Scientist: The target is a DUF3575 domain-containing protein from a Flavobacteriales bacterium.

Target sequence: MRSPRTGLLLLAFGLWSAAAAQDYVDTTATPRKPTSEQPRTLKDRIWFGGGLGLAFGSVTNIAVEPMVGYKVTRNGKLSAGLGISYQYFRDNRFAPAFETSVYGGRLFTRYRIIEQLFAHVEYSQMNFELYNAYQDRFFRRWVPFLLIGGGYSAHLGGGTYLTATVLFDVIQDPFSPYAGGEPWIGAGVGFGF

Starting minibinder: DDESYERMLRFEKLAKEIARKIAKDQAESNGLSEEEAQQLYLRIAKALRAFFSVVLRDLEDDQ

Predicted complex (target, then binder):
Amino acid sequence: MRSPRTGLLLLAFGLWSAAAAQDYVDTTATPRKPTSEQPRTLKDRIWFGGGLGLAFGSVTNIAVEPMVGYKVTRNGKLSAGLGISYQYFRDNRFAPAFETSVYGGRLFTRYRIIEQLFAHVEYSQMNFELYNAYQDRFFRRWVPFLLIGGGYSAHLGGGTYLTATVLFDVIQDPFSPYAGGEPWIGAGVGFGF
Amino acid sequence: DDESYERMLRFEKLAKEIARKIAKDQAESNGLSEEEAQQLYLRIAKALRAFFSVVLRDLEDDQ
Repeated sequence: MRSPRTGLLLLAFGLWSAAAAQDYVDTTATPRKPTSEQPRTLKDRIWFGGGLGLAFGSVTNIAVEPMVGYKVTRNGKLSAGLGISYQYFRDNRFAPAFETSVYGGRLFTRYRIIEQLFAHVEYSQMNFELYNAYQDRFFRRWVPFLLIGGGYSAHLGGGTYLTATVLFDVIQDPFSPYAGGEPWIGAGVGFGF
Repeated sequence: DDESYERMLRFEKLAKEIARKIAKDQAESNGLSEEEAQQLYLRIAKALRAFFSVVLRDLEDDQ
């Protein structure tokens, strides 16, 4: 039995927001105050990112992952957000190699520890095209991931930043094409983080 | 203090709840044994606790 995981994504995001709302008790209804972490208004709390991801193993995976985040705490350290992922996937264990497109959605929480370092947790659902040799048919399957790790950010000036991330999949669903324990290494660029 | 302790309990409860739901969904979707589901639950809970402990430590330093 496979049920859609959309409810779990919303639940996980809702639980995230409840935890962040505790830290975020006093939303400002008054004029904003200058602070060192001063996200001023809604516009200053929203940030964007775009990433490329690689997974190591006997398969090649290249992902393009645009994302949007929102700084949920006044000090701007805790963000929650969502993104999408579009991936090129090639399984070289076959001859000829199997190629397909992979897509999905991401829900994440990111915590800036210091200016250069952040922690990251993410729940994602990725749709893979798989072949069933016994039925001689292709089918698509949603595979969940819980990615946990961290990254490094570097400011380039003008609000632009670069990131490098190392994440590990904690779920390790048996239909995942990635070997368990492999790091997900990503690089990204964005604005406002 | 009481506020820090309450936040810690809340994050602990949240980590366990998320881990339980994900492990349950995995067991149902992939036919995991009870031992496999328990091991997955513990792995997820540990990972989420690690993330929350970073957040909690930094919030304490803000005081």

Colleague: All structures and binding effects here are inferred by computation, not observed in experiments.

Scientist: The first round is D25E, in the binder's first helix, where Asp25 rests against target Leu8. What happens?

Colleague: Predicted binding is essentially unchanged. Glu25 contacts target Thr6 and hydrogen-bonds to the backbone of Gly7, while binder Asp62 gains a salt bridge to target Lys77. The longer side chain seems just to swap partners. The starting design remains the template, the best so far and the basis for the next mutation.

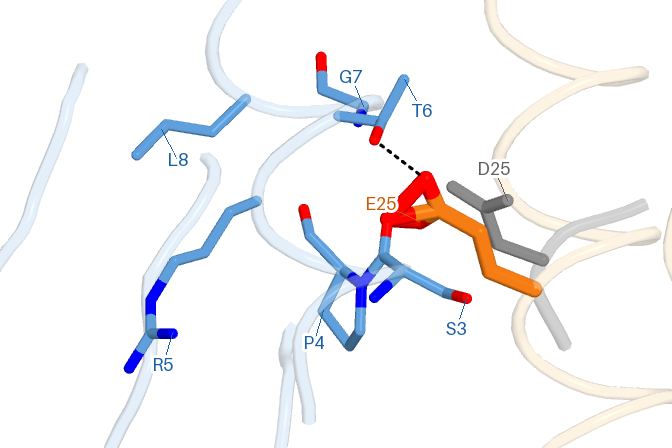
D25E beside target Thr6, Gly7 and Leu8, with the old side chain gray, the new one orange and target residues blue. Here and below, any dashes link polar atoms that lie close in one sampled model; some don't hold up in repeat predictions, and the text doesn't count them.

Scientist: What about R10Y+L14W+E17W+V54Y? In the first helix, Arg10 hydrogen-bonds to target Gln22, Leu14 touches target Leu15, and Glu17 has no consistent partner. In the second, Val54 lies against target Tyr111 and Ile113.

Colleague: The modelled interface deteriorates, so these mutations are dropped. The binder shifts: Tyr10 only grazes target Ser17, and Trp14 brushes Phe13 and Ser17. Trp17 reaches target Leu10, and Tyr54 keeps the old partners. The large rings may fit poorly together, but none can be blamed individually.

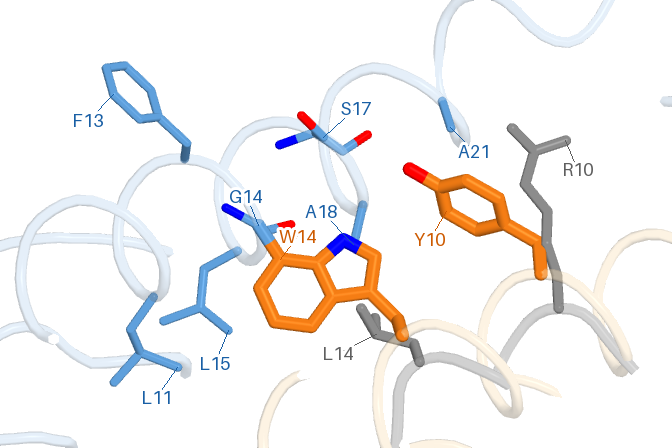
L14W and R10Y, with target residues including Phe13, Leu15 and Ser17.

Scientist: And R10L alone, replacing the arginine that bonds to target Gln22?

Colleague: Predicted binding stays about level, and the template stands. Leu10 has no lasting target contact, while the salt bridge from binder Asp62 to target Lys77 appears again. The bond to Gln22 looks dispensable.

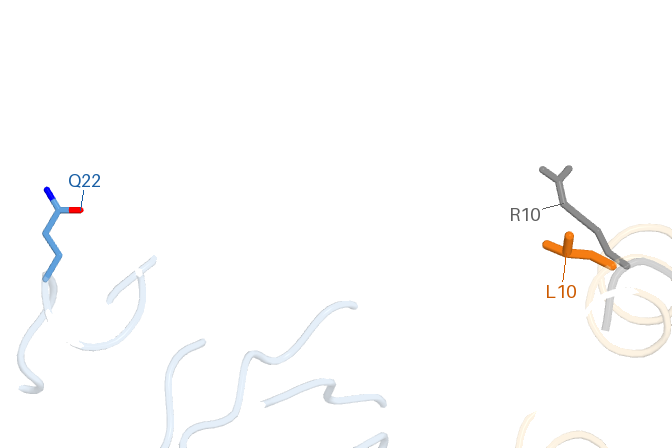
R10L near target Gln22.

Scientist: Take I18M+Q26N+L40S+L48M. In the first helix, Ile18 touches target Leu15, and Gln26 lies on target Ile171 while hydrogen-bonding to Asp173. In the second, Leu40 also meets Ile171, and Leu48 skims target Val121 and Ile148.

Colleague: That gives a large predicted loss, and the set is discarded. The binder has no reliable placement, so there are no new contacts to read. Shortening residue 26 and making residue 40 small and polar could uncover target Ile171, though the other mutations may contribute.

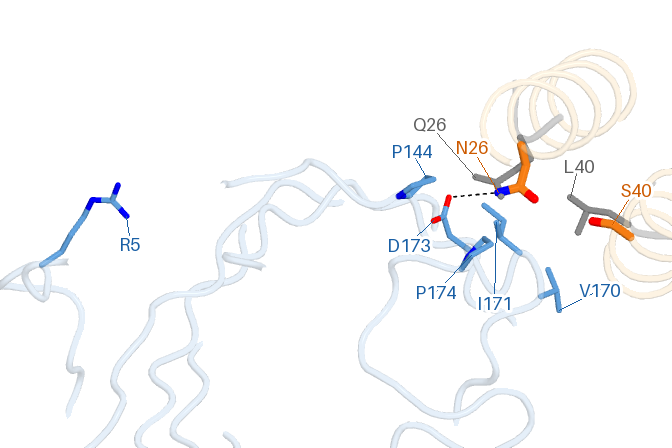
Q26N and L40S, with target residues including Val170, Ile171 and Asp173.

Scientist: What does V55I do? Val55, in the second helix, sits against target Tyr111.

Colleague: It is predicted to strengthen binding, and this variant becomes the template. Ile55 still contacts Tyr111, and the binder settles into a shifted position. An extra methyl group may fit the aromatic ring better, although the contacts alone don't explain the gain.

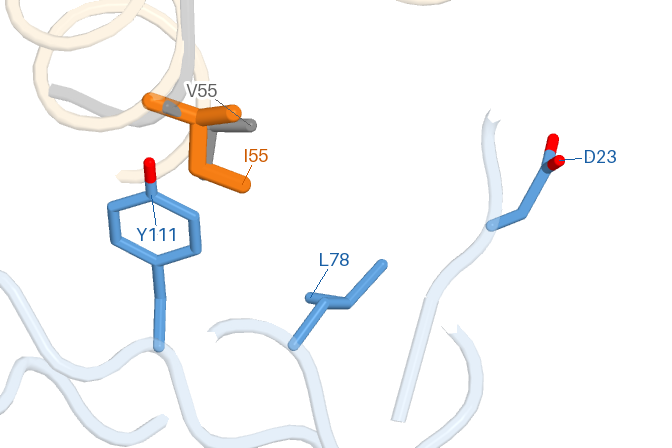
V55I with target Asp23, Leu78 and Tyr111.

Scientist: Next is I22V+Q26L+N30D+L40W. Binder Ile22, Gln26 and Leu40 all touch target Ile171. Ile22 also meets target Tyr123, and Gln26 bonds to Asp173. Binder Asn30 hydrogen-bonds to target Arg141 and Asp173 and rests on Pro174.

Colleague: The combination is expected to reduce affinity sharply and is not kept. No dependable binding position emerges. Neither leucine nor a charged aspartate can donate a side-chain hydrogen bond to target Asp173, and Asp30 might repel it. That is plausible, but these mutations are not separated.

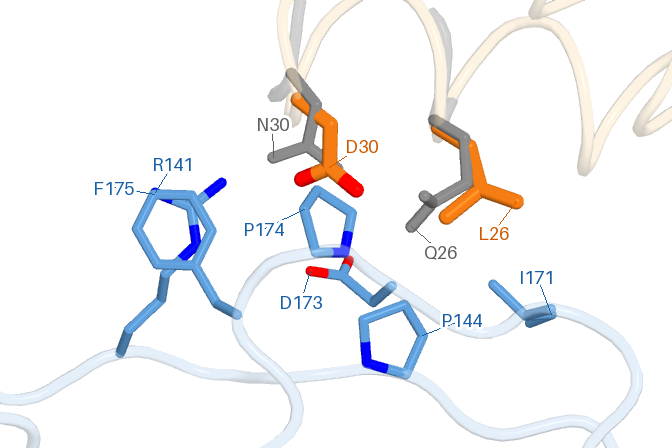
N30D and Q26L in superimposed designs, with target residues including Arg141, Ile171 and Asp173.

Scientist: How about R43L? Arg43, in the second helix, hydrogen-bonds to the backbone of target Val170 and Ile171 and lies against Val170.

Colleague: The modelled interface deteriorates severely, so Arg43 stays. With this single mutation, the binder no longer has a convincing placement. Arginine offers both a long stem for packing and a tip that donates hydrogen bonds to backbone carbonyls. Leucine offers only packing, which suggests those bonds anchor the binder to this target loop.

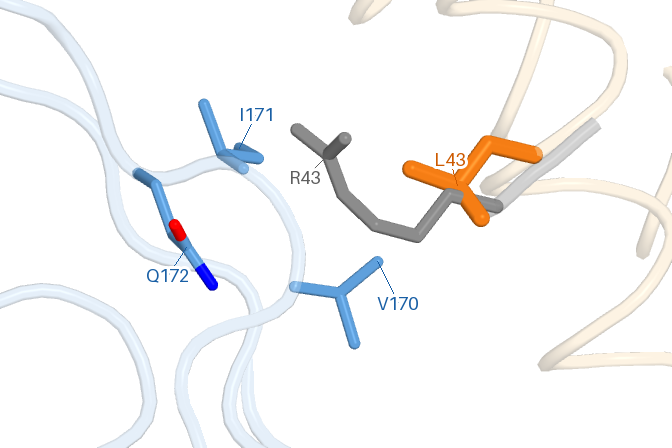
R43L with target Val170, Ile171 and Gln172.

Scientist: Consider N30H. Asn30 bonds to target Arg141 and Asp173 and touches Pro174.

Colleague: There is no clear predicted change, and the template holds. His30 gives up target Arg141, keeps the Asp173 bond, and lays its ring against Asp173, Pro174 and Phe175. Binder Leu48 gains contact with target Ile148, but binder Ile22, Arg43 and Ile44 lose their packing against target Tyr123, Val170 and Leu146, respectively. The gains and losses may cancel.

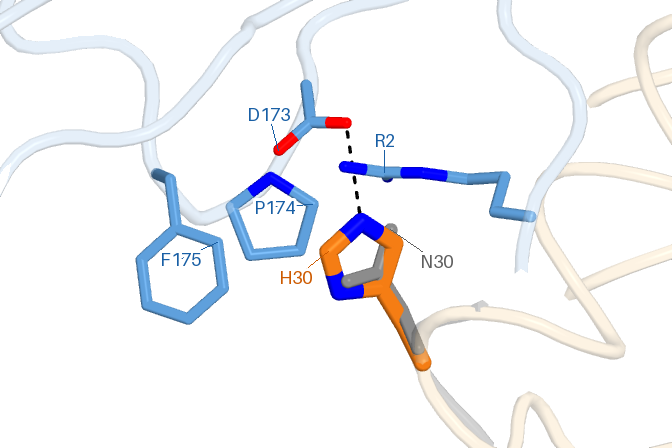
N30H in superimposed designs, with target Arg2, Asp173, Pro174 and Phe175.

Scientist: And F51Y? Phe51, in the second helix, lies across target strand residues Thr109, Ala119, His120 and Val121.

Colleague: Predicted binding is about the same, so it isn't adopted. Tyr51 keeps that packing and adds hydrogen bonds to target Thr109 and the backbone of Thr109 and Arg110. Binder Asp62 also bonds to target Asn75. Burying a hydroxyl costs it contact with water, and the new bonds may only repay that cost.

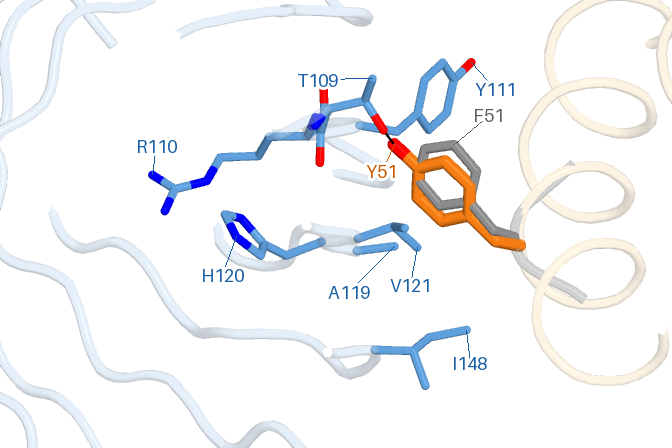
F51Y in superimposed designs, with target residues including Thr109, Arg110, Ala119, His120 and Val121.

Scientist: What of E3A, near the start of the first helix, where Glu3 only brushes target Thr28?

Colleague: The template stays, with predicted binding effectively unchanged. Ala3 has no regular partner, and such a marginal contact probably leaves little to lose.

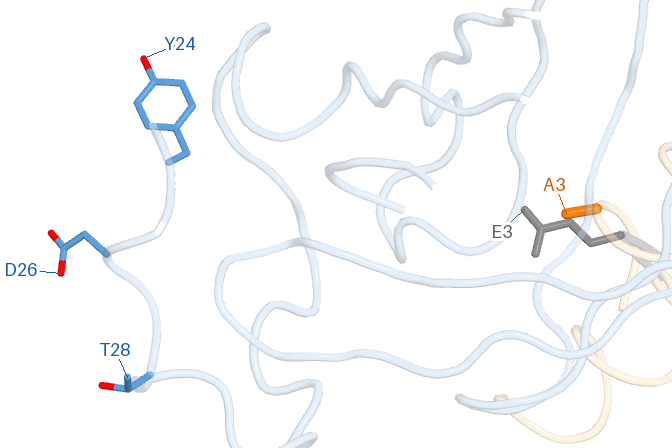
E3A with target Tyr24, Asp26 and Thr28.

Scientist: Now N30R, replacing the asparagine that contacts target Arg141, Asp173 and Pro174.

Colleague: This is predicted to weaken binding and is set aside. The binder moves, and Arg30 retains only the contact with target Pro174. A salt bridge to Asp173 is conceivable, but none appears. Arginine may be too long to bond where asparagine and histidine do, or be repelled by target Arg141.

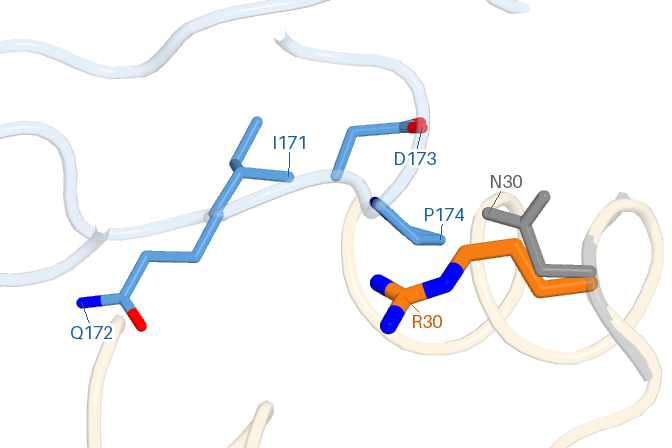
N30R in superimposed designs, with target Ile171, Gln172, Asp173 and Pro174.

Scientist: What happens with I22V+Q26F+D58S+L59P? Ile22 touches target Tyr123 and Ile171, and Gln26 contacts Ile171 and Asp173. Late in the second helix, Asp58 forms a salt bridge with target Lys77 and both bonds to and rests on Tyr111, which binder Leu59 grazes.

Colleague: Predicted binding is greatly reduced, and nothing carries forward. The binder's position is uncertain. Phe26 cannot hydrogen-bond through its side chain, Ser58 lacks the charge for a salt bridge, and Pro59 could disrupt the helix. Any of these, or the smaller Val22, might be responsible.

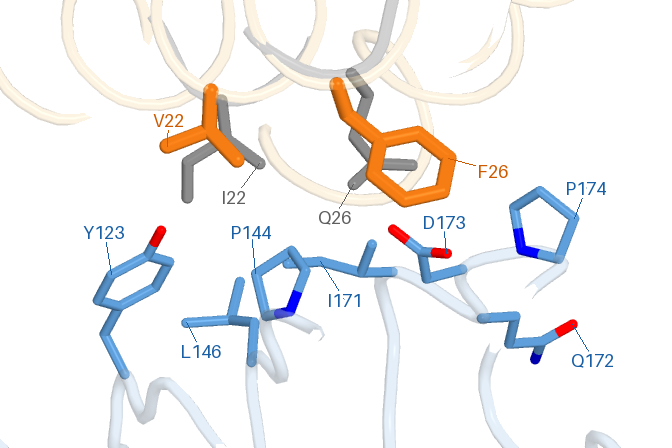
Q26F and I22V in superimposed designs, with target residues including Tyr123, Ile171 and Asp173.

Scientist: Take I22F+L40M+R43E+L48F. Ile22 and Leu40 touch target Ile171, with Ile22 also on Tyr123. Arg43 bonds to the backbone of target Val170 and Ile171, and Leu48 skims target Val121, Leu146 and Ile148.

Colleague: The result is a large predicted loss, leaving the template in place. No trustworthy arrangement is found. Glutamate cannot donate the hydrogen bonds that Arg43 does, which fits the R43L result, but the new phenylalanines might also crowd the interface.

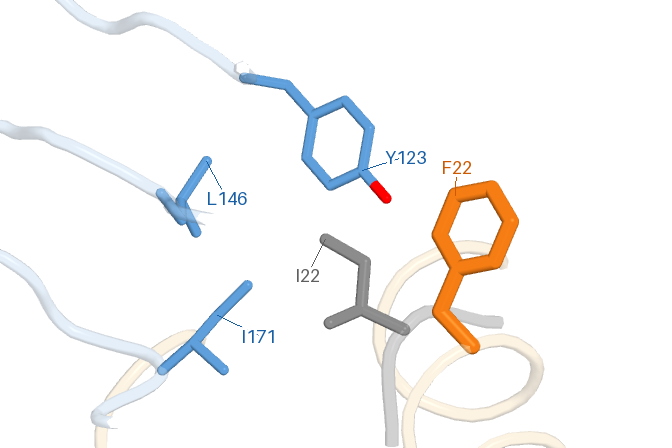
I22F in superimposed designs, with target Tyr123, Leu146 and Ile171.

Scientist: What about R7L+N30H+I44V+F51Y? Arg7, early in the first helix, has no consistent partner. Asn30 contacts target Arg141, Asp173 and Pro174. Ile44, in the second helix, touches target Leu146 and Val170, and Phe51 covers target Thr109, Ala119, His120 and Val121.

Colleague: Together they are expected to enhance affinity, and all four enter the template. Leu7 makes a nonpolar contact with target Ala21. His30 bonds to target Asp173 and rests against it, Pro174 and Phe175. Val44 keeps only target Val170, and Tyr51 adds a hydrogen bond to target Thr109 while retaining the ring's packing. Binder Ile22 loses target Tyr123. Since N30H and F51Y each make little predicted difference alone, the gain may come from R7L, I44V or the combination.

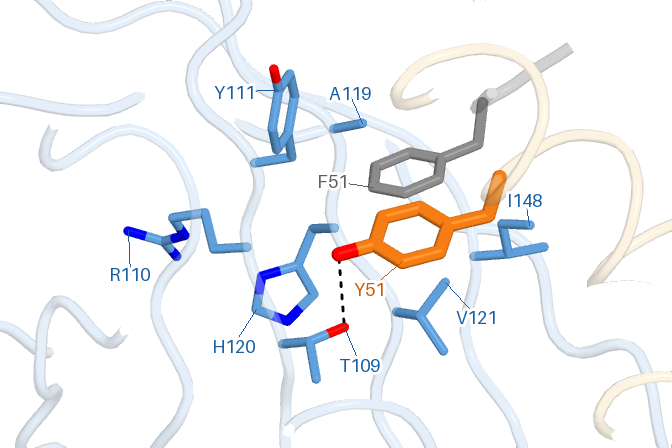
F51Y with target residues including Thr109, Ala119, His120 and Val121.

Scientist: And L40W by itself, where Leu40 lies against target Ile171?

Colleague: Predicted binding is reduced, so Leu40 is retained. Trp40 hydrogen-bonds to the backbone of target Ile171 in place of the old packing, and the binder shifts. Binder Leu48 gains target Leu146, but Arg43 loses its packing against target Val170. The bulky ring probably disturbs the fit around this loop more than its new bond helps.

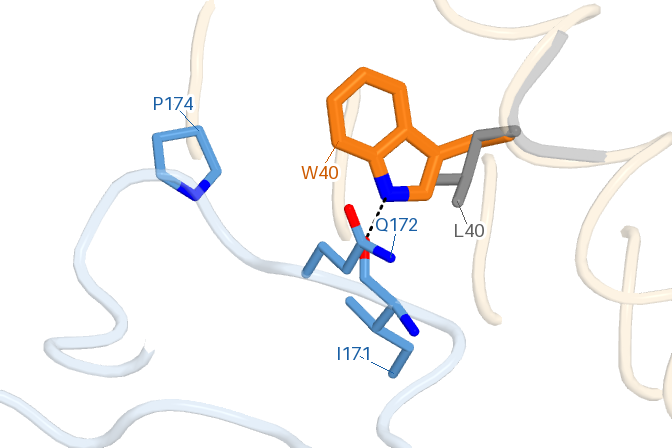
L40W in superimposed designs, with target Ile171, Gln172 and Pro174.

Scientist: Which design comes out best overall?

Colleague: The one carrying R7L+N30H+I44V+F51Y+V55I. Its modelled interface is confident and represents a large predicted gain over the start.

Final sequence: DDESYELMLRFEKLAKEIARKIAKDQAESHGLSEEEAQQLYLRVAKALRAYFSVILRDLEDDQ

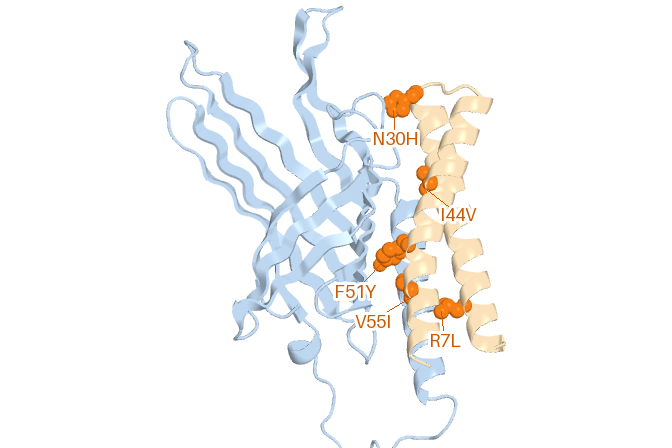
The whole final complex, with the target pale blue, the binder pale orange and side chains that differ from the start as orange spheres.

Scientist: So what does this target want from a binder?

Colleague: The predictions favor a close fit around the target loop from Val170 to Phe175. Binder Arg43, which bonds to its backbone, has the clearest support. Binder Ile22, Leu40, Val44 and Ala47 supply nonpolar packing around target Val170 and Ile171, while Gln26 and a compact donor at position 30, histidine or asparagine, bond to target Asp173.

On the target's strands, the predictions favor phenylalanine or tyrosine at binder position 51, and isoleucine over valine at 55, against target Tyr111. The best model also has binder Val54 on target Ile113 and acidic Asp58 and Asp62 paired with target Lys77. Binder Leu7, Phe11, Leu14 and Ile18 line the target's helix from Leu10 to Ala21, though their individual contributions are unresolved.

Binder positions 3, 10 and 25 tolerate the single mutations tried. The predictions argue against replacing Arg43, putting arginine at 30 or tryptophan at 40, and introducing large aromatics together at 10, 14, 17 and 54. An added hydrogen bond alone is no assurance of a predicted gain, especially when it displaces existing packing.